A tryptophan in a loop, with methionine and leucine nearby and several lysines and arginines around them, marks this site on the target, an abasic site processing protein from Alphaproteobacteria. All structures and binding effects described here come from computation rather than experiment.

Target: MCGRFTLKNKKAVKEKLGIDIKPNYNIAPLQKILIFDGKLLSYINWSYSPVWAKRPMNLINARNETLNIKPSFKNCKKCLIIADGWYEWQKIDNKKIPFYHFIANNFFYMAGIYNEFGCAIVTTSSDNNIKHIHHRQPLILDKENISKWLKNINFSKFINKEKINYYQVSSFVNSPLNNNNLCIDKI

Starting 63-residue minibinder: MDLDRVKEADDEDDAYEIALRLIKRYYPELYREWSEDGDPREELEDEFSLEFLMKEFNIRIRR

Predicted complex (target, then binder):
């Protein structure tokens, strides 16, 4: 699952989106995250609950492959989640090894869904170059697909055109309380 | 309620199995949709963090 990410490039976000952010090197579930709903930028909880749920369920991911057919995601809206990198932990024996993932851009858009209760990151099968770390990745939307996603145009396949780069980081990132540039220091 | 009792797990895999059984019992709508369209265990692991499941269902991993 995609459970940790960054939005730290304050300058790039200000230049491109016109807002000031507080850099965050370790965004975790239940935190408020920056989204674009097609009209406005806002912060909403990273915690999705199906409309049928009697209490908060705190889903953090939704699989793109079945998003349109699952009752849990009925009546959800589509958004963009603003990020500049994410973490995945590779399971090796009894250890989890964290890797920081990024693309060449200063920041990018992950596909998201939301309702009145919060949002979840939409996931897809990992690219071949990173699937040895984890079999799922955030669905990253390039410029051509942003409008289609926000307009809720149903299509079954997104092709990731950007090369995903990664490197190992220390276990410092494991605690969500650690929020500084040490989280992304290359080992 | 069963949700409030401490549940002991041998490892992370067992913690997921405990959480999956509790979802089947207390959130059968979610379990049913996972079963119809995929593998409930894989769906659980993709949609929830283990940390949240352990806190929500009061699960602890034995040493």
């Amino acid at each position: 699952m995609c459970g940790r990410f960054t939005l730290k490039n304050k300058k790039a976000v200000k230049e491109k989106l016109g807002i000031d952010i507080k850099p965050n090197y370790n965004i975790a579930p239940l935190q408020k995250i920056l989204i674009f709903d097609g009209k406005l930028l806002s912060y909403i909880n990273w915690s999705y609950s199906p409309v049928w749920a009697k209490r908060p369920m705190n889903l953090i991911n939704a699989r793109n492959e079945t998003l349109n057919i699952k009752p849990s995601f009925k009546n959800c809206k589509k958004c963009l989640i603003i990020a500049d990198g994410w973490y995945e932990w590779q399971k090796i024996d009894n250890k989890k090894i964290p890797f920081y993932h990024f693309i060449a851009n200063n920041f990018f858009y992950m596909a998201g869904i939301y309702n009145e209760f919060g949002c979840a990151i939409v996931t897809t099968s990992s690219d071949n170059n990173i699937k040895h770390i984890h079999h799922r990745q955030p669905l990253i939307l390039d410029k051509e697909n942003i409008s289609k996603w926000l307009k809720n145009i149903n299509f079954s396949k997104f092709i990731n055109k950007e090369k995903i780069n990664y490197y190992q980081v220390s276990s410092f990132v494991n605690s969500p309380l650690n929020n500084n540039n040490l989280c992304i220091d290359k080992i | 309620m069963d949700l409030d009792r401490v549940k002991e797990a041998d490892d992370e895999d067992d913690a997921y199995e405990i959480a999956l059984r509790l979802i089947k019992r207390y959130y059968p709508e979610l379990y049913r949709e996972w079963s119809e369209d995929g593998d409930p265990r894989e769906e659980l692991e993709d949609e929830f963090s283990l940390e949240f499941l352990m806190k929500e269902f009061n699960i602890r991993i034995r040493r």

Each step modifies the parent sequence, the best design so far, and every substitution is in the binder.

Step 1 makes D46E in helix 3, where the aspartate only grazes target M1, N61, R63 and R136. Predicted affinity is higher, and D46E is kept. The glutamate lies against target N61, R63 and T123, hydrogen-bonds to T123 and forms a salt bridge with R136. Its extra methylene probably brings the carboxylate within reach.

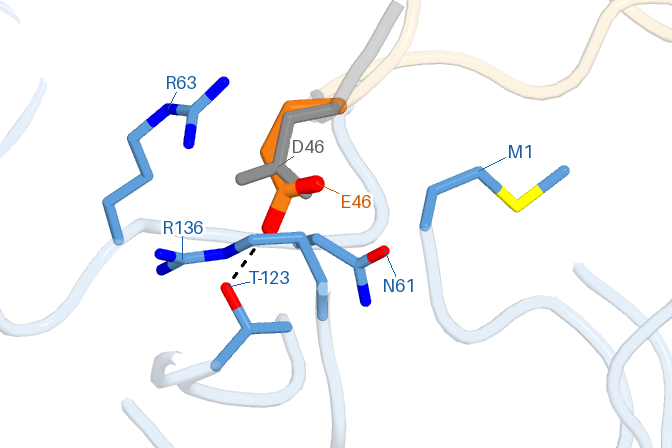
D46E, with the old side chain gray, the new one orange, and target N61, R63, T123 and R136 blue. In every panel, a dashed line is a polar contact in that particular model; the text goes by what most predictions agree on, which may be fewer bonds.

Step 2 combines E12D, L30K and E47Q. Binder E12 pairs with target K96, binder L30 touches target W52 and M57, and binder E47 meets target L59, I60 and K70. Predicted affinity is far lower, and no reliable pose emerges. Putting a charge into a hydrophobic contact and neutralizing an acid are both plausible causes.

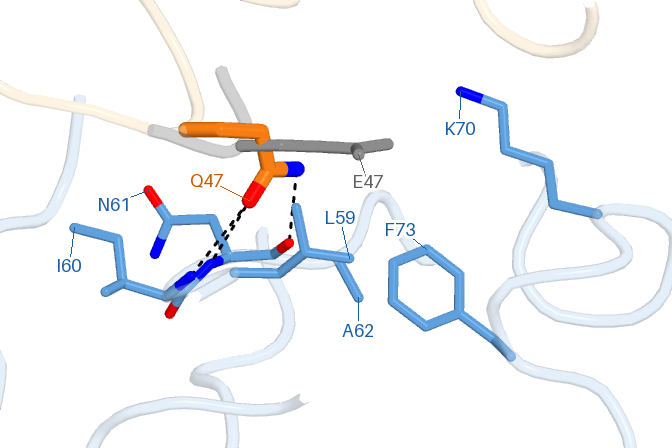
E47Q with target L59, I60, N61, K70 and F73.

Step 3 introduces K24R in helix 1, and L30W and D37F in helix 2. The lysine has no lasting contact, the leucine touches target W52 and M57, and the aspartate skims target T66 and I69. The modelled interface improves greatly, and all three carry forward. Binder W30 covers target P50, W52, M57 and L59, while binder F37 rests on target I69, K70 and P71. As R24 stays unengaged, the likely benefit is nonpolar burial by one or both rings.

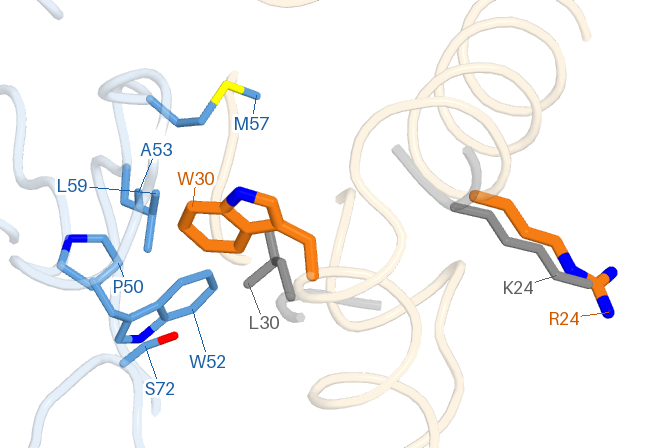
L30W and K24R with target P50, W52, M57 and L59.

Step 4 tries E46I, F48L and E56D. E46 bonds to target T123 and R136, the binder's loop residue F48 lies along target M57 to L59, and E56 in helix 4 pairs with target R55. Predicted affinity is lower. I46 retains only target R63, L48 loses target N58, and D56 hardly reaches target R55. The lost salt bridges may be responsible.

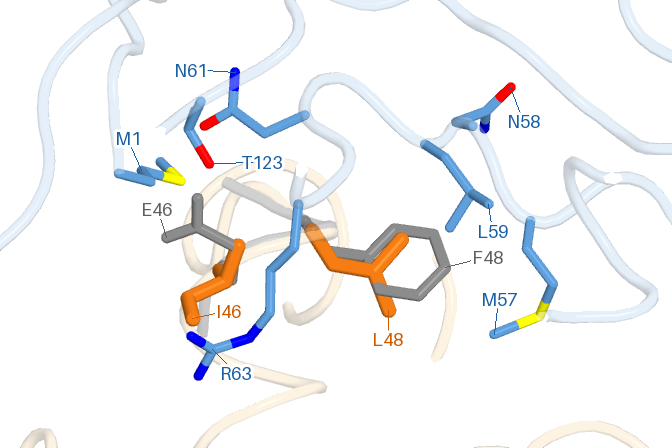
E46I and F48L with target M57, L59, R63 and T123.

Step 5 makes F52V in helix 4, replacing a ring that touches target M57 and N58. Predicted affinity is about the same, and the parent sequence stays. The valine meets target L30 instead, apparently an even trade.

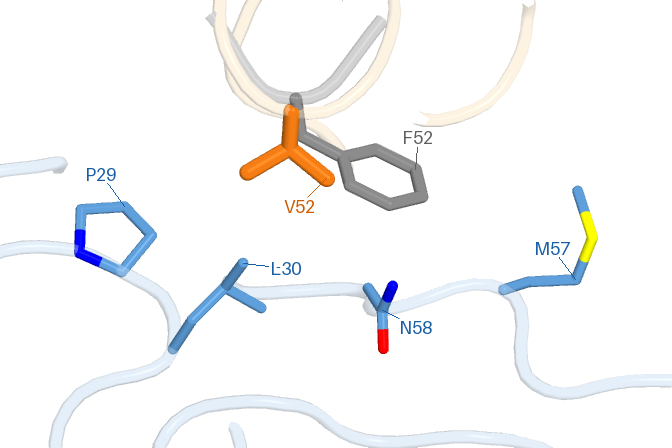
F52V with target P29, L30, M57 and N58.

Step 6 joins F52V to W34M and E42D. Binder F52 touches target M57 and N58, W34 brushes target K70, and E42 makes a backbone hydrogen bond to target R63. The modelled interface improves, and all three enter the parent sequence. V52 touches target L30 and N58, whereas M34 and D42 make little or no contact. Binder E47 gains a backbone bond with target N61 and binder S49 reaches target P29, though W30 leaves target W52. A small repositioning may explain the gain, but no single substitution can be credited.

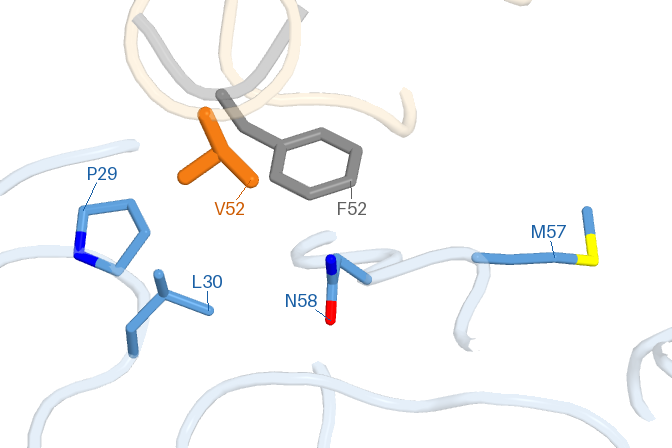
F52V, as part of the triple substitution, with target P29, L30, M57 and N58.

Step 7, E56M, replaces the glutamate paired with target R55. The modelled interface deteriorates. Methionine settles against target M57 and N58, which seemingly cannot make up for the salt bridge.

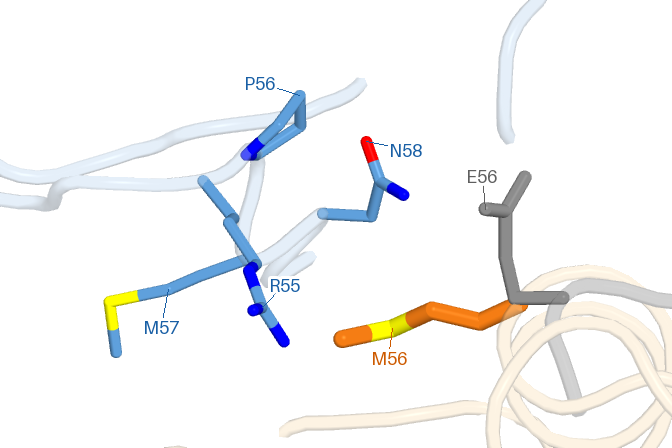
E56M with target R55, P56, M57 and N58.

Step 8 applies E43W, E46I and E56Q. E43 in helix 3 bridges to target R63 and K70, E46 to target R136, and E56 to target R55. Predicted affinity is much lower. W43 lies on target R63, T66 and K70, I46 touches target R63, and Q56 hydrogen-bonds to target P56 and N58. Contact persists, so the likely loss is charge pairing.

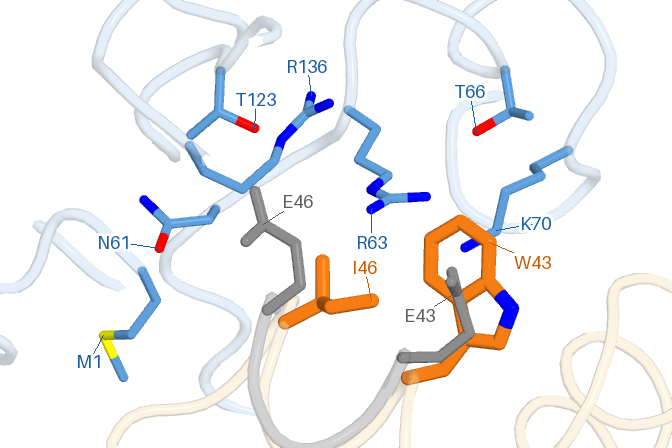
E46I and E43W with target R63, T66, K70, T123 and R136.

Step 9 makes F37K, where the ring covers target I69, K70 and P71. The modelled interface deteriorates sharply. The lysine finds no stable partner, and binder E46 loses its bond to target T123. A flexible cation is probably a poor match for a nonpolar patch beside a target lysine.

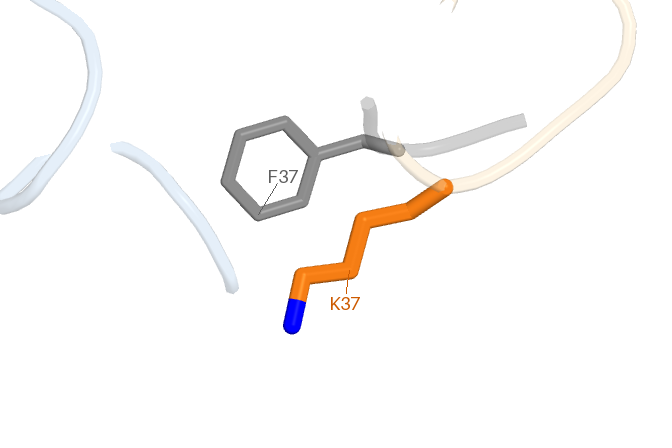
F37K, with the old binder laid onto the new pose.

Step 10 brings E29R, E47K and F48L. Binder E29 touches target W52, and F48 touches target M57 and L59. E47 pairs with target K70, meets F73 and bonds to the backbone of I60 and N61. Predicted affinity is far lower, with no dependable placement of the binder. Repulsion between binder K47 and target K70 is a reasonable but untested explanation.

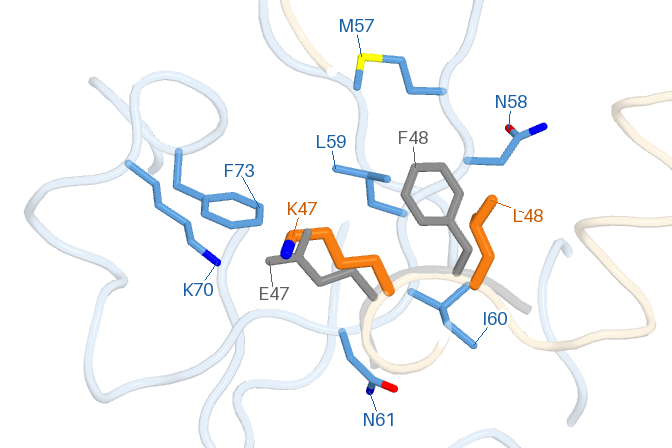
E47K and F48L with target M57, L59, I60, N61 and K70.

Step 11 tests Y27Q, E33M and E43A. The binder's loop residue Y27 hydrogen-bonds to target R55, E33 lies along target K70 to S72 and bonds to that serine, and E43 pairs with target R63 and K70. The modelled interface deteriorates badly. Q27 shifts to target P56 and M57, M33 touches target W52 and P71, and A43 scarcely reaches target K70. Lost polar interactions are the probable cost.

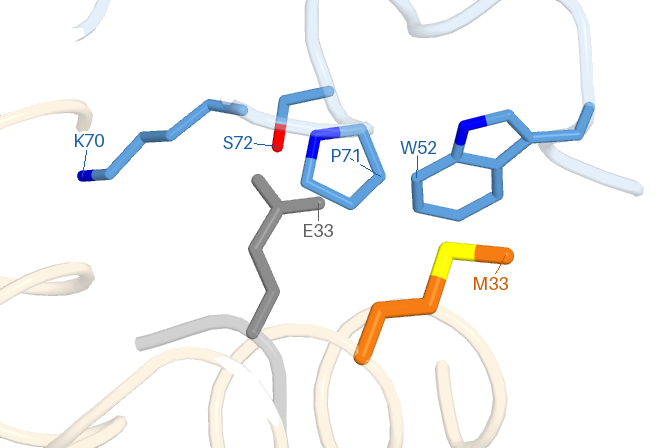
E33M with target W52, K70, P71 and S72.

Step 12 groups E12K, E46L and S49A. E12 in helix 1 pairs with target K96, E46 bonds to target T123 and R136, and S49 touches target P29 and I60. Predicted affinity is much lower. The pose is too uncertain to assign contacts, but removing acids that face basic residues is a likely contributor.

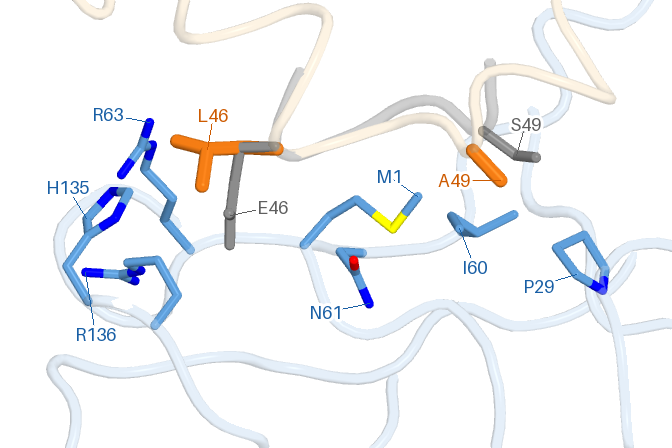
E46L and S49A, laid onto the earlier design's pose, with target P29, I60, R63 and R136.

Step 13, F37G, removes the side chain resting on target I69, K70 and P71. The modelled interface deteriorates severely. Glycine holds no contact there, suggesting that losing the ring is costly even when no charge is added. It may also loosen helix 2.

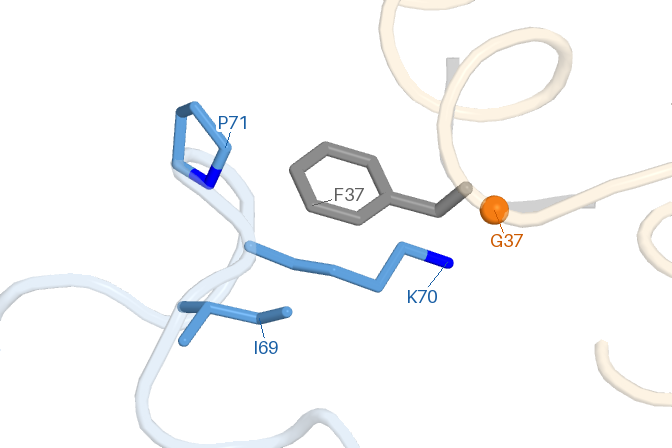
F37G with target I69, K70 and P71.

Step 14 makes F48V, where the ring meets target M57 and L59. Predicted affinity is essentially unchanged, and the parent sequence is retained. Valine still touches target L59, so a smaller hydrophobic group appears sufficient.

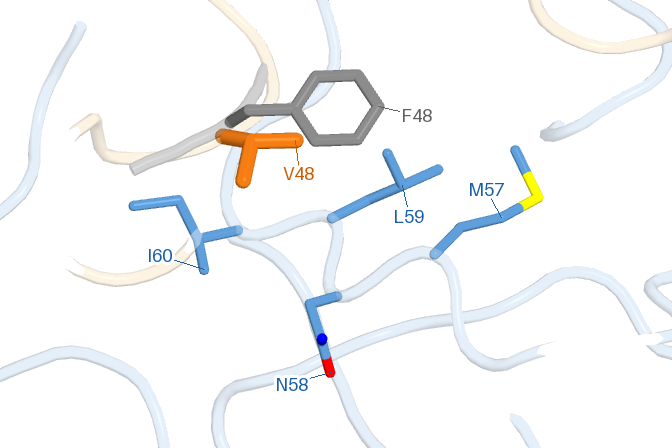
F48V with target M57, N58, L59 and I60.

Step 15 combines Y27H, E33A and E43D. Y27 bonds to target R55, E33 to target S72, and E43 to target R63 and K70. Predicted affinity holds roughly level, and none is adopted. H27 stays against target R55, A33 touches target W52 and P71, and D43 keeps both salt bridges. Set beside step 11, this suggests that the charge at binder position 43 matters more than the hydrogen bonds from 27 and 33, although neither step isolates it.

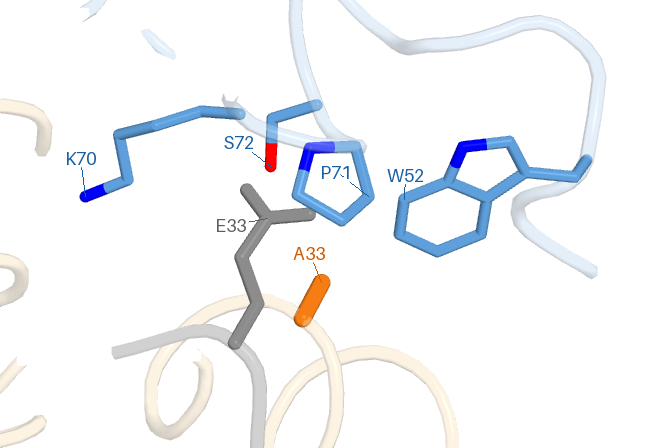
E33A with target W52, K70, P71 and S72.

Step 16, F37R, exchanges the ring on target I69, K70 and P71 for arginine. Predicted affinity is far lower. The arginine does reach target T66 and I69, but leaves K70 and P71, so bulk alone seems no replacement for a nonpolar face.

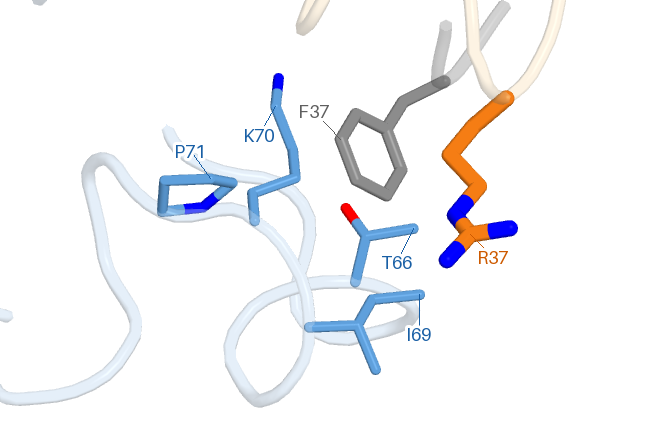
F37R with target T66, I69, K70 and P71.

Step 17 makes W30Y, E45R and E47F. In the parent sequence, W30 lies along target R55 to M57, E45 grazes target M1, and E47 engages target I60, N61, K70 and F73. The modelled interface deteriorates greatly. Y30 touches target W52, M57 and L59, and R45 remains peripheral. F47 rests on target N61 to R63 and keeps the backbone bond to I60, but loses the one to N61 and the K70 salt bridge. Those losses may contribute, as may the smaller ring at binder position 30.

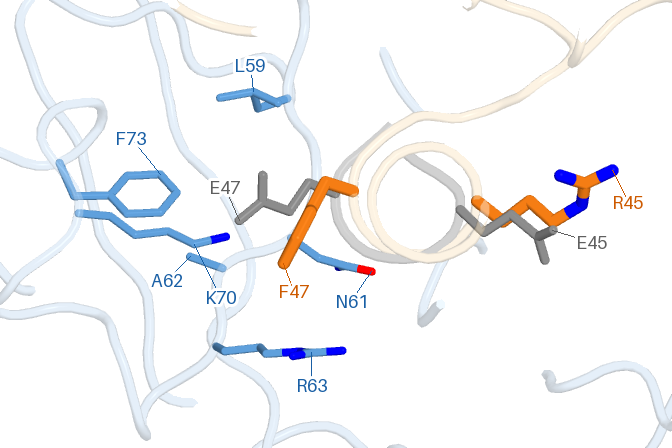
E47F and E45R with target N61, A62, R63 and K70.

The best design is that of step 6, carrying K24R, L30W, W34M, D37F, E42D, D46E and F52V. Its interface is modelled with confidence, and its predicted affinity is far higher than at the start.

Final sequence: MDLDRVKEADDEDDAYEIALRLIRRYYPEWYREMSEFGDPRDELEEEFSLEVLMKEFNIRIRR

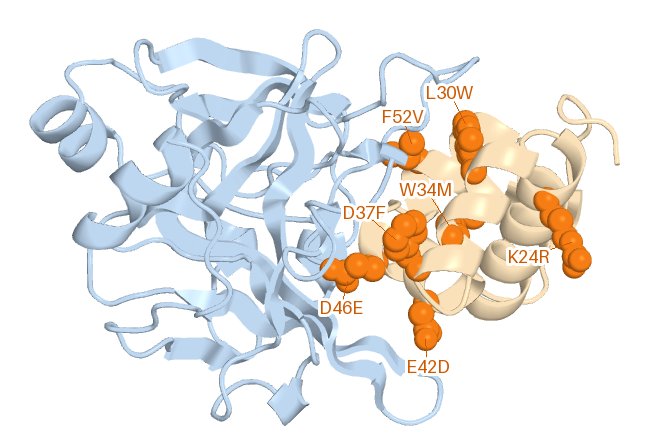
The whole final complex, with the target pale blue, the binder pale orange, and side chains that differ from the start as orange spheres.

The predictions favor an acidic binder face with well-placed aromatic side chains. Single substitutions give the firmest guidance: phenylalanine at binder position 37 over target I69, K70 and P71, glutamate at 46 to reach target T123 and R136, and glutamate at 56 opposite target R55. Combined substitutions lend less direct support to tryptophan at binder position 30 near target M57, an acid at 43 for target R63 and K70, and glutamate at 47, which pairs with target K70 while its backbone bonds to target I60 and N61.

Binder positions 48 and 52 each accept valine, and 27 and 33 appear to allow some change. The predictions argue against lysine, arginine or glycine at position 37, and against neutralizing or reversing the acids that pair with the target's basic residues, even in exchange for new hydrophobic contacts.